Fitting a nanobody to a DUF6538 domain

The site on this DUF6538 domain-containing protein from Pseudomonadota mixes positive charge with hydrophobic surface. Arginines and a lysine lie among aromatic and aliphatic side chains, so a binder has to accommodate charged groups that are costly to strip of water while also covering the nonpolar patches beside them. All structures and outcomes here come from a structural model, and are plausible predictions that no experiment has checked.

Target sequence: MPKYLCREGSRFLFRRRVPDLLQDRLGCREIYRSLKTTVPKVARQRAAALFLASERVFAMAEVTELTDDDIRAAARHWLAQERWQET

Starting nanobody (VHH): DVQLVESGGGLVQPGGSLRLSCAYSGSTSGLEEMDWYRQAPGKERELVAGIRIGRGGYADSTNYADSVKGRFTISRDSAKNTVYLQMNSLKPEDTAVYYCNADILDGLIERAYWGQGTQVTVSS

Predicted structure:
């Protein structure tokens, strides 16, 4: 099981630490989101998609021209979209 | 201080209907989604239906477990901060304690809050 994929009872969650240098910009120490499924295969697919989305969030948070509010809004948006995808 | 209060459970015959309510009290800041779960004796708690609260002019979006699609409908009254689960064509296998759940987002950290549960029994 990937390190960013967690189980809490029957629920699957995505958990990933925010790099120390980005925590102030993102306003949090970690990403912790339900994958909205109890099916392991779906959980693995959504977790992988969230991992890639979190990489984009971290890359964006390094751009000094963006405000913290813009970064946080984009992060919330991108991470939310990956939790409702059905195959 | 987030509080969830379920109501509307009871005993009903197969084929009958019930409407569950979940009243949310507390700040709506960060309120991302409200879901219904159920747990039958000897089974794990399972997701039944969820409603993701729309923002910026977007509509709410809903999702259902395959076992209840076409029979159950989740809806929200934003003026009352209340979520409903309309359960039609009830079957004995729908018997469970039904729990309301709210997902509150603080930054990128989701916290789950739970109600006390309401018993639904479908029996002749």
């Amino acid at each position: 099981m990937p390190k960013y994929l967690c189980r809490e009872g029957s629920r699957f969650l995505f958990r990933r630490r925010v790099p120390d240098l980005l925590q102030d910009r993102l306003g949090c120490r970690e990403i912790y989101r339900s994958l909205k499924t109890t099916v392991p295969k779906v959980a693995r697919q959504r977790a992988a998609a969230l991992f890639l989305a979190s990489e984009r969030v971290f890359a964006m948070a390094e751009v000094t021209e963006l405000t913290d509010d813009d970064i946080r809004a984009a992060a919330r948006h991108w991470l939310a979209q990956e939790r409702w995808q059905e195959t | 201080d987030v509080q969830l209060v379920e109501s509307g459970g009871g005993l009903v015959q197969p084929g009958g209907s019930l409407r569950l309510s979940c009243a949310y009290s507390g700040s709506t800041s960060g309120l991302e989604e409200m879901d219904w779960y159920r747990q039958a004796p000897g089974k794990e708690r399972e997701l039944v239906a969820g409603i993701r609260i729309g923002r910026g002019g977007y509509a709410d979006s809903t999702n259902y477990a395959d076992s209840v699609k076409g029979r159950f409908t989740i809806s929200r009254d934003s003026a009352k901060n209340t979520v409903y689960l309309q359960m039609n064509s009830l079957k004995p296998e729908d018997t469970a304690v039904y729990y309301c759940n709210a997902d509150i987002l603080d930054g990128l950290i989701e916290r789950a809050y739970w109600g006390q549960g309401t018993q639904v029994t479908v029996s002749s």

Numbering is sequential along each chain and follows no antibody scheme. At the start, the binder's CDR3 pairs its backbone with target Y32, on a strand, and reaches the helix carrying target A75, R76 and L79. Acidic residues in CDR1 and CDR3 meet target R33, K36 and R83. Every mutation is on the binder, and each mutant is built from and compared with the best design so far, the incumbent.

The first mutant is G50A, at a CDR2 glycine with no stable contact. It ranks level with the start, which remains the incumbent. The new methyl group rests against target W84, with no evident benefit here.

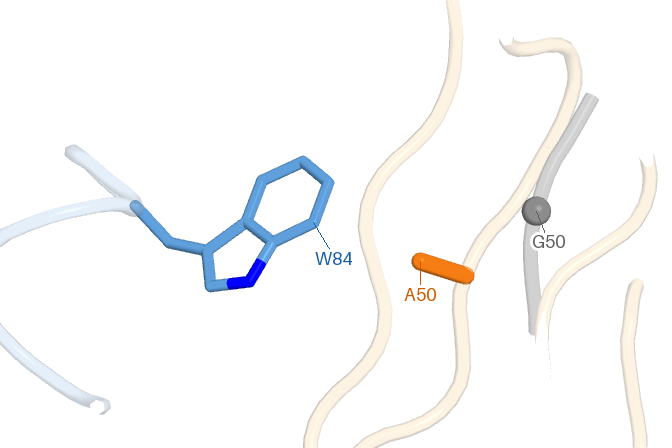
G50A beside target W84, with the old side chain in gray, the new one in orange and target residues in blue. Here and below, any dashes link polar atoms that lie close in one sampled model; the text follows the consensus of the predictions, so the two can differ.

Next, E33V replaces a CDR1 glutamate that forms a salt bridge with target K36, and I109L changes a CDR3 residue lying against target E30 and Y32. The pair is predicted to bind far worse. The model cannot place this mutant reliably, so there are no contacts to explain the drop or assign it to either mutation.

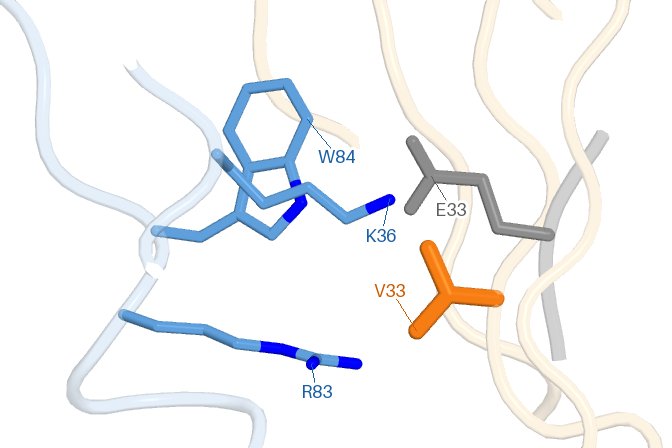
E33V with target K36, R83 and W84.

R52F and E110S come together. In CDR2, R52 touches target A80. In CDR3, E110 forms salt bridges with target R33 and R83 and a backbone hydrogen bond with target Y32. This mutant ranks worse. F52 contacts target R76 and A80, while S110 keeps only the backbone bond. The lost charge pairing is a likely cause, though the phenylalanine may contribute.

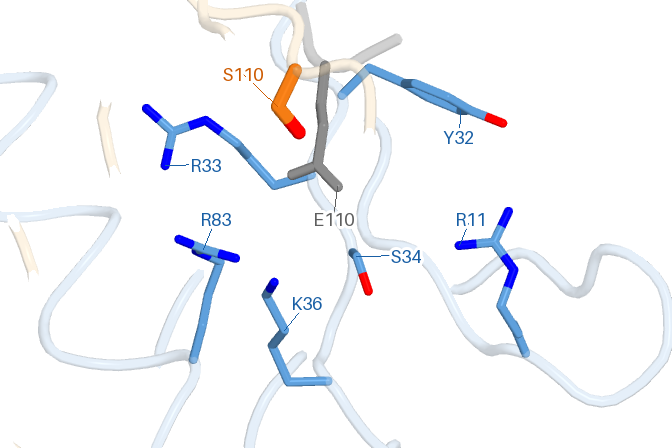
E110S with target Y32, R33, K36 and R83.

E33T, at the partner of target K36, is combined with L108I. L108 sits among target C28, I31, A75 and L79 and bonds through its backbone to target Y32. The change is computed to be strongly unfavorable, and no trustworthy pose emerges. Both new residues branch next to the backbone and may fit poorly, but that is conjecture.

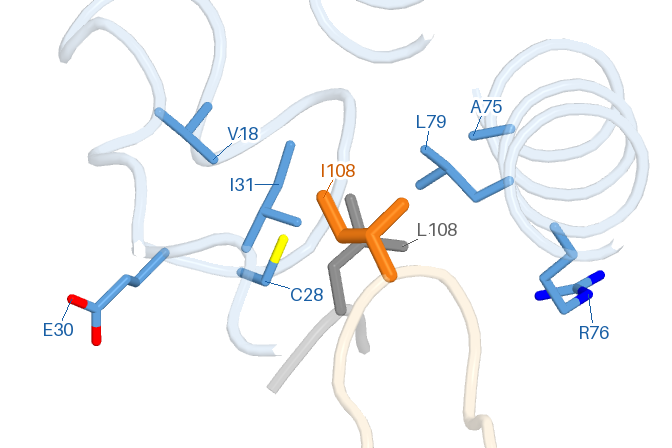
L108I among target C28, I31, A75 and L79.

E33S alone gives up the same salt bridge to target K36. This mutant is predicted to bind far better and becomes the incumbent. S33 hydrogen-bonds to target K36 and touches target W84. In the framework, L47 gains a hydrogen bond to target T38, and W114 meets target R11. A small polar side chain probably lets the binder settle closer while still satisfying the lysine. Losing the salt bridge therefore seems an unlikely explanation for the valine and threonine mutants.

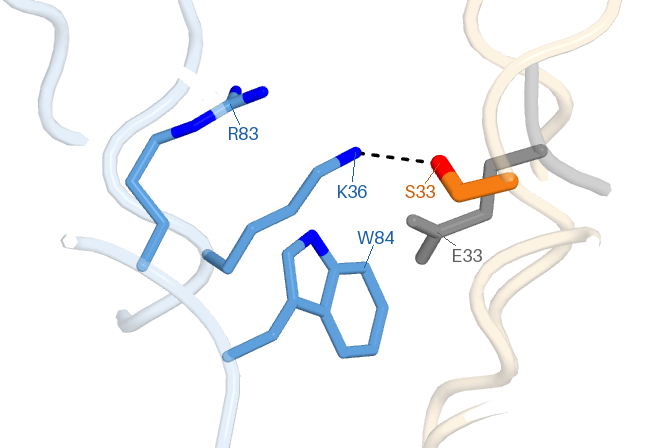
E33S with target K36, R83 and W84.

In CDR3, N101S alters a residue that grazes target R11, and D103G removes salt bridges to target R11 and K36. The ranking is essentially unchanged, and the incumbent stays. Neither new residue holds a contact, and binder Y37 loses its hydrogen bond to target R11. However, binder E32 now pairs with target R83 and binder E110 with target K36, which may compensate.

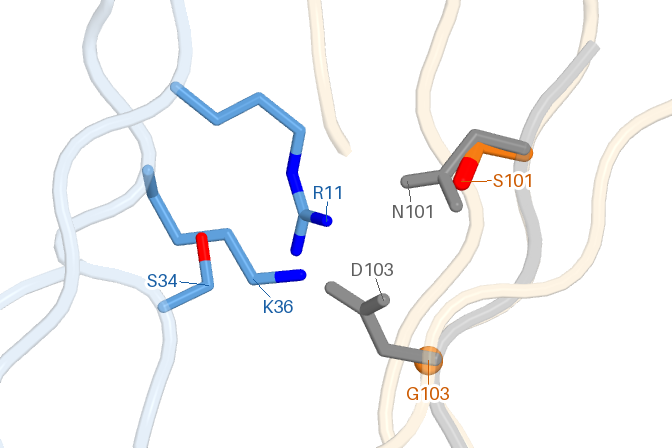
D103G and N101S with target R11, S34 and K36.

G50A returns, now with I109V. The glycine only skims target W84, and the isoleucine lies on target E30 and Y32. The combination is computed to be favorable, and both mutations are carried forward. A50 sits against the tryptophan, and V109 keeps the same partners with one carbon fewer. G50A was neutral before, but on a different background, so the gain could come from either mutation or both.

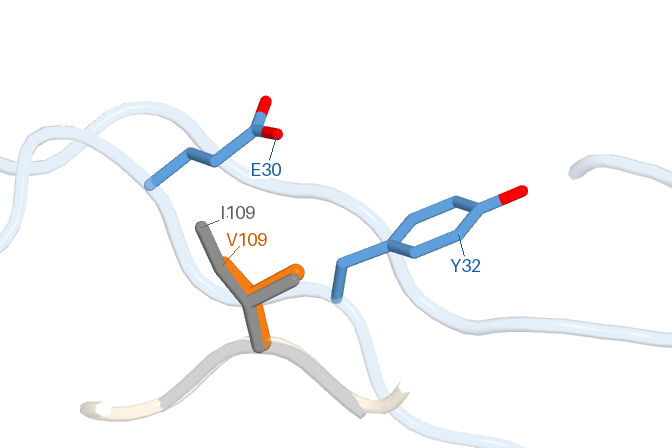
I109V against target E30 and Y32.

R55K changes a CDR2 arginine that has no lasting contact in this incumbent. Predicted binding is about the same, and the mutation is not kept. The lysine also stays clear of the target.

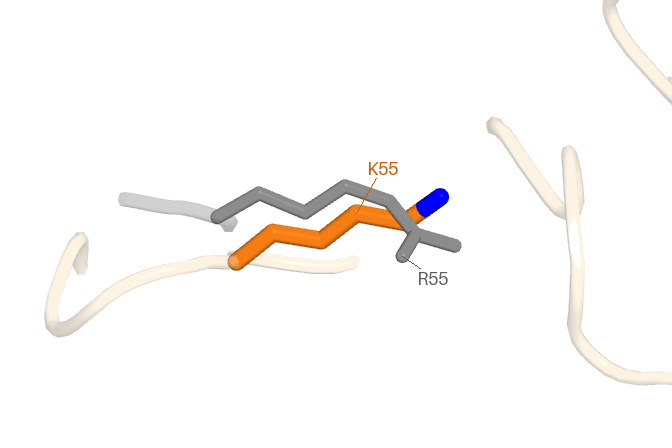
R55K, with no target residue close enough to be drawn.

G107P puts a ring into CDR3 where glycine brushes target R76. The mutant ranks far worse. Proline touches target R76, L79 and A80 and makes a backbone bond with target Y32, but the pose shifts. Binder E32 loses its salt bridge to target R33, S33 leaves target W84, and R45 loses a hydrogen bond to target S10. The loop probably needs glycine's small size or backbone freedom, and the local gains seem not to repay the disruption elsewhere.

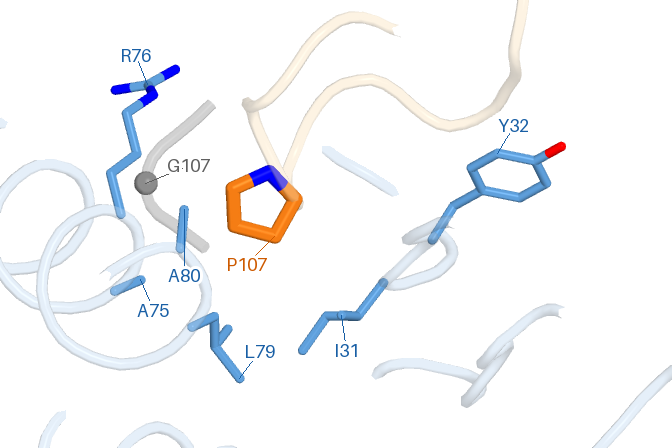
G107P with target Y32, R76, L79 and A80, the old binder laid onto the new pose.

The following mutant pairs M34V, at a CDR1 position with no regular contact, with R52G, whose arginine lies against target A80 and W84. It is predicted to bind better and takes over as incumbent. V34 makes no contact either, and G52 only grazes the tryptophan. Binder S33 loses its touch on target W84, and binder R55 comes near the like-charged target R76. The contacts do not explain the gain. Removing a bulky cation from a basic surface may help, as may altered packing within the binder.

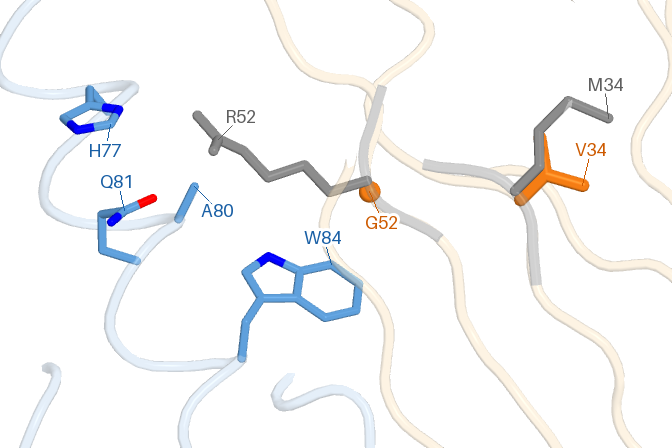
R52G and M34V, with target H77, A80, Q81 and W84.

R55K is tried with A112G, now that R55 is near target R76. A112, in CDR3, lightly touches target R11. The result is computed to be neutral, and neither mutation is kept. Lysine preserves the like-charge approach, glycine still grazes target R11, and binder S33 regains contact with target W84.

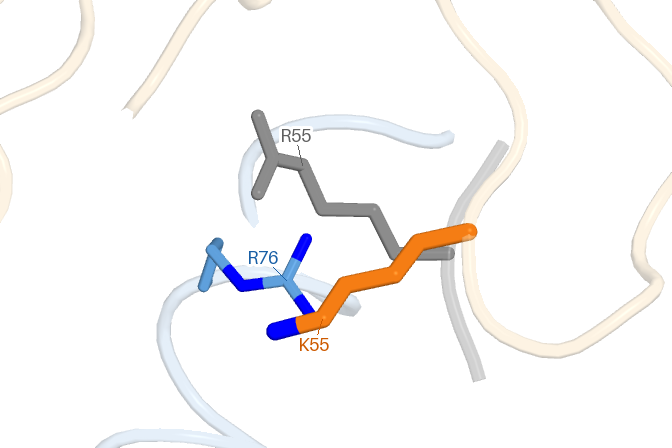
R55K near target R76.

E110Q swaps an acid for an amide. The glutamate bridges target R33 and R83 and hydrogen-bonds to the backbone of target Y32 and S34. Predicted binding is far worse. Glutamine retains the hydrogen bonds and still lies against target R33, but both salt bridges are gone, and binder Y37 leaves target T38. With the shape almost unchanged, this points to the negative charge as what matters, consistent with the E110S mutant.

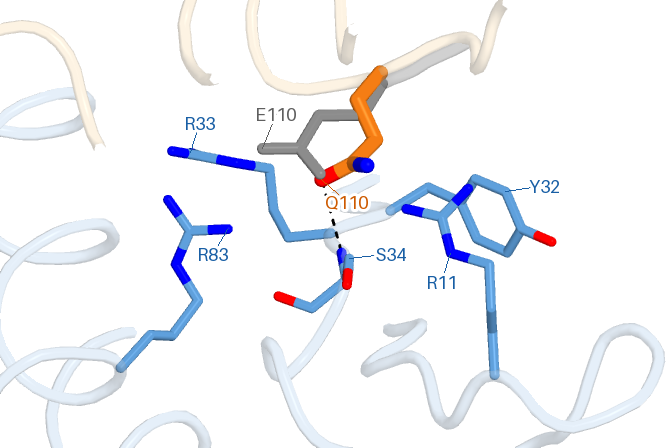
E110Q with target Y32, R33, S34 and R83.

R55S removes the positive charge near target R76. It ranks about even with the incumbent, which is retained. Serine makes no stable contact, and the repulsion it relieves was probably weak.

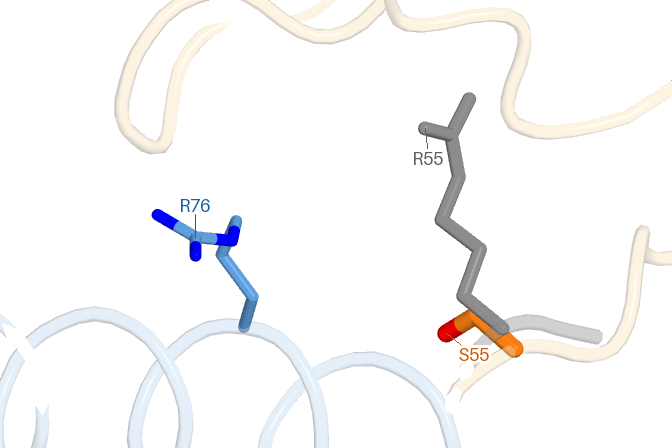
R55S near target R76.

A112S adds a hydroxyl where alanine skims target R11. Predicted binding hardly moves, and the incumbent stands. Serine hydrogen-bonds to the arginine, but such a bond may only replace one made with water.

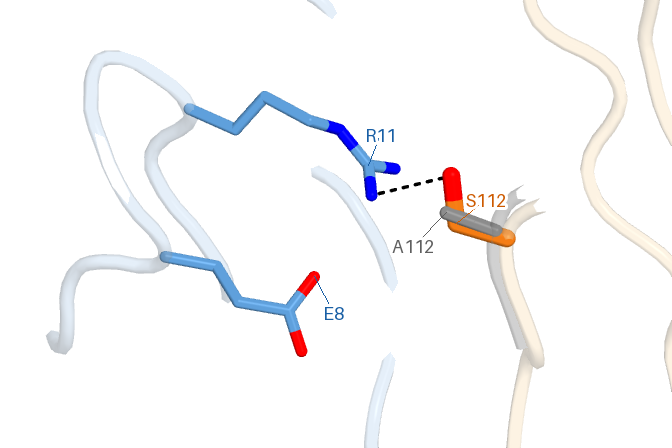
A112S with target E8 and R11.

Y58Q changes a CDR2 tyrosine with no steady partner, while E110D shortens the acid that bridges target R33 and R83. The pair ranks about the same and is not adopted. Q58 just reaches target H77, and D110 keeps the glutamate's salt bridges and hydrogen bonds. This suggests that charge matters more than length at position 110.

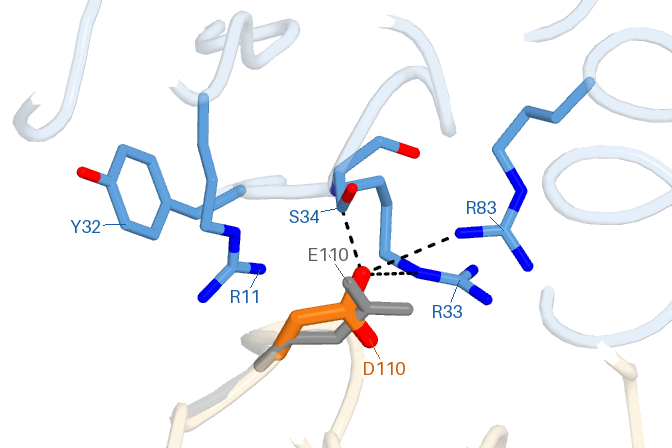
E110D with target Y32, R33, S34 and R83.

I53T alters a CDR2 residue that does not engage the target. The effect is computed to be negligible, and isoleucine stays. Threonine finds no partner either.

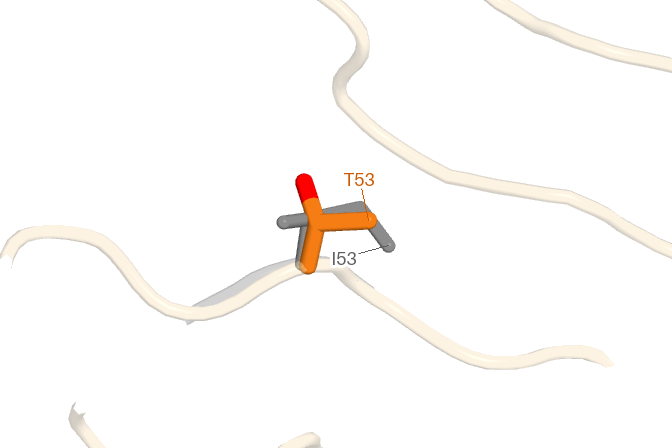
I53T, with no target residue close enough to be drawn.

D35S removes a CDR1 salt bridge to target K36, and A50W enlarges the alanine resting on target W84. Together they are computed to be strongly unfavorable. S35 has no contact, and W50 lies against target K36 instead. Binder E110 picks up the lysine, but S33 loses its hydrogen bond to it, E32 loses target R83, and Y37 loses target T38. Crowding by the indole, loss of the acid, or both could be responsible.

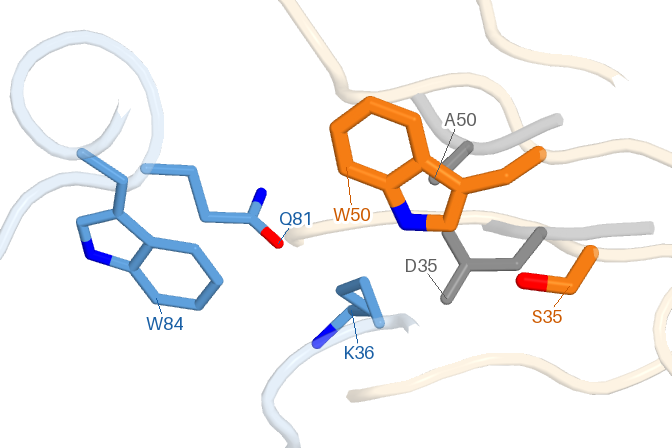
A50W and D35S with target K36, Q81 and W84.

S33F replaces the serine that hydrogen-bonds to target K36, alongside Y58F at the unengaged tyrosine. This mutant is predicted to bind far worse. F33 presses against target K36 and W84 without a hydrogen bond, binder Y37 leaves target T38, and F58 holds no contact. The bulk at position 33 is the likelier cause, although it is not tested alone.

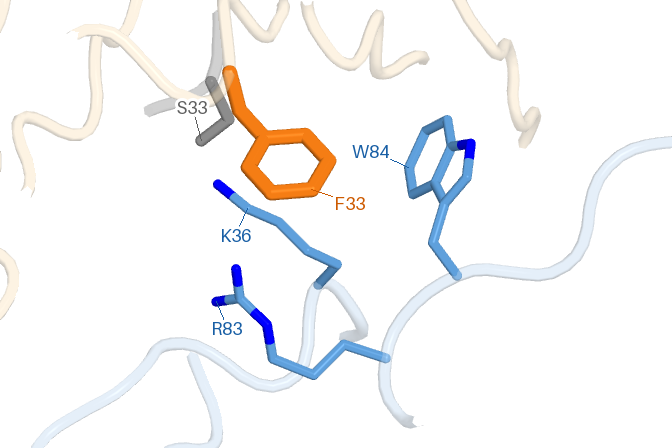
S33F with target K36, R83 and W84.

S33N and Y58E change the same two residues, the partner of target K36 and the free tyrosine. The mutant ranks far worse. N33 keeps the hydrogen bond and contacts target K36 and W84, while E58 grazes target H77. The hydrogen bond is evidently not enough. A tight size limit at position 33 would fit every variant tried there, though the new charge at 58 could also play a part.

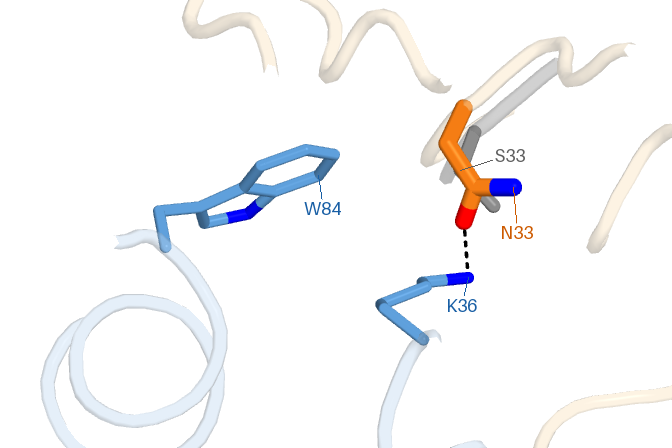
S33N with target K36 and W84.

The best design overall is the last incumbent, carrying E33S, M34V, G50A, R52G and I109V. It is predicted to bind far better than the start, and its modelled interface is confident.

Final sequence: DVQLVESGGGLVQPGGSLRLSCAYSGSTSGLESVDWYRQAPGKERELVAAIGIGRGGYADSTNYADSVKGRFTISRDSAKNTVYLQMNSLKPEDTAVYYCNADILDGLVERAYWGQGTQVTVSS

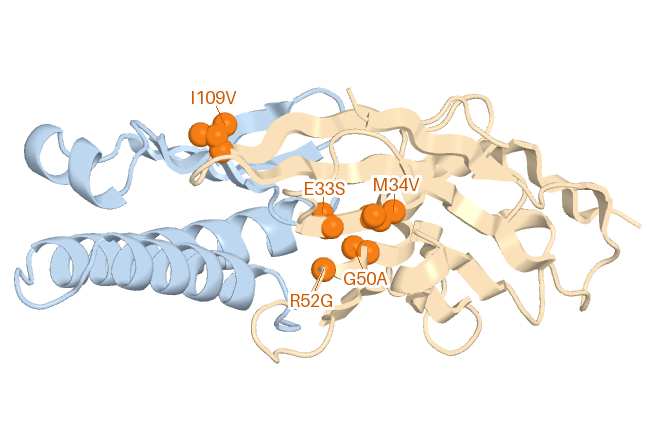
The whole final complex, with the target in pale blue, the binder in pale orange and the side chains that differ from the start as orange spheres.

For this target, the predictions favor a CDR3 that pairs its backbone with target Y32 through binder positions 108 and 110. The clearest need is an acid at 110, glutamate or apparently aspartate, facing target R33 and R83. Around it, the best design has glycine at 107, leucine at 108 in the hydrophobic patch between strand and helix, and valine at 109 against target E30 and Y32. Near target K36 and W84, the predictions favor small binder residues: serine at 33 above all, with alanine at 50 and glycine at 52 supported only as parts of pairs. Binder E32 and D35 supply further salt bridges and are prudent to keep, whereas D103 seems dispensable. Binder positions 53, 55 and 112 tolerate the changes tried. The predictions argue against neutralizing 110, placing proline at 107, or enlarging 33, and more tentatively against a bulky residue at 50. Added contacts or charge pairs alone are a poor guide here, since the largest predicted gain comes from trading a salt bridge for a smaller side chain.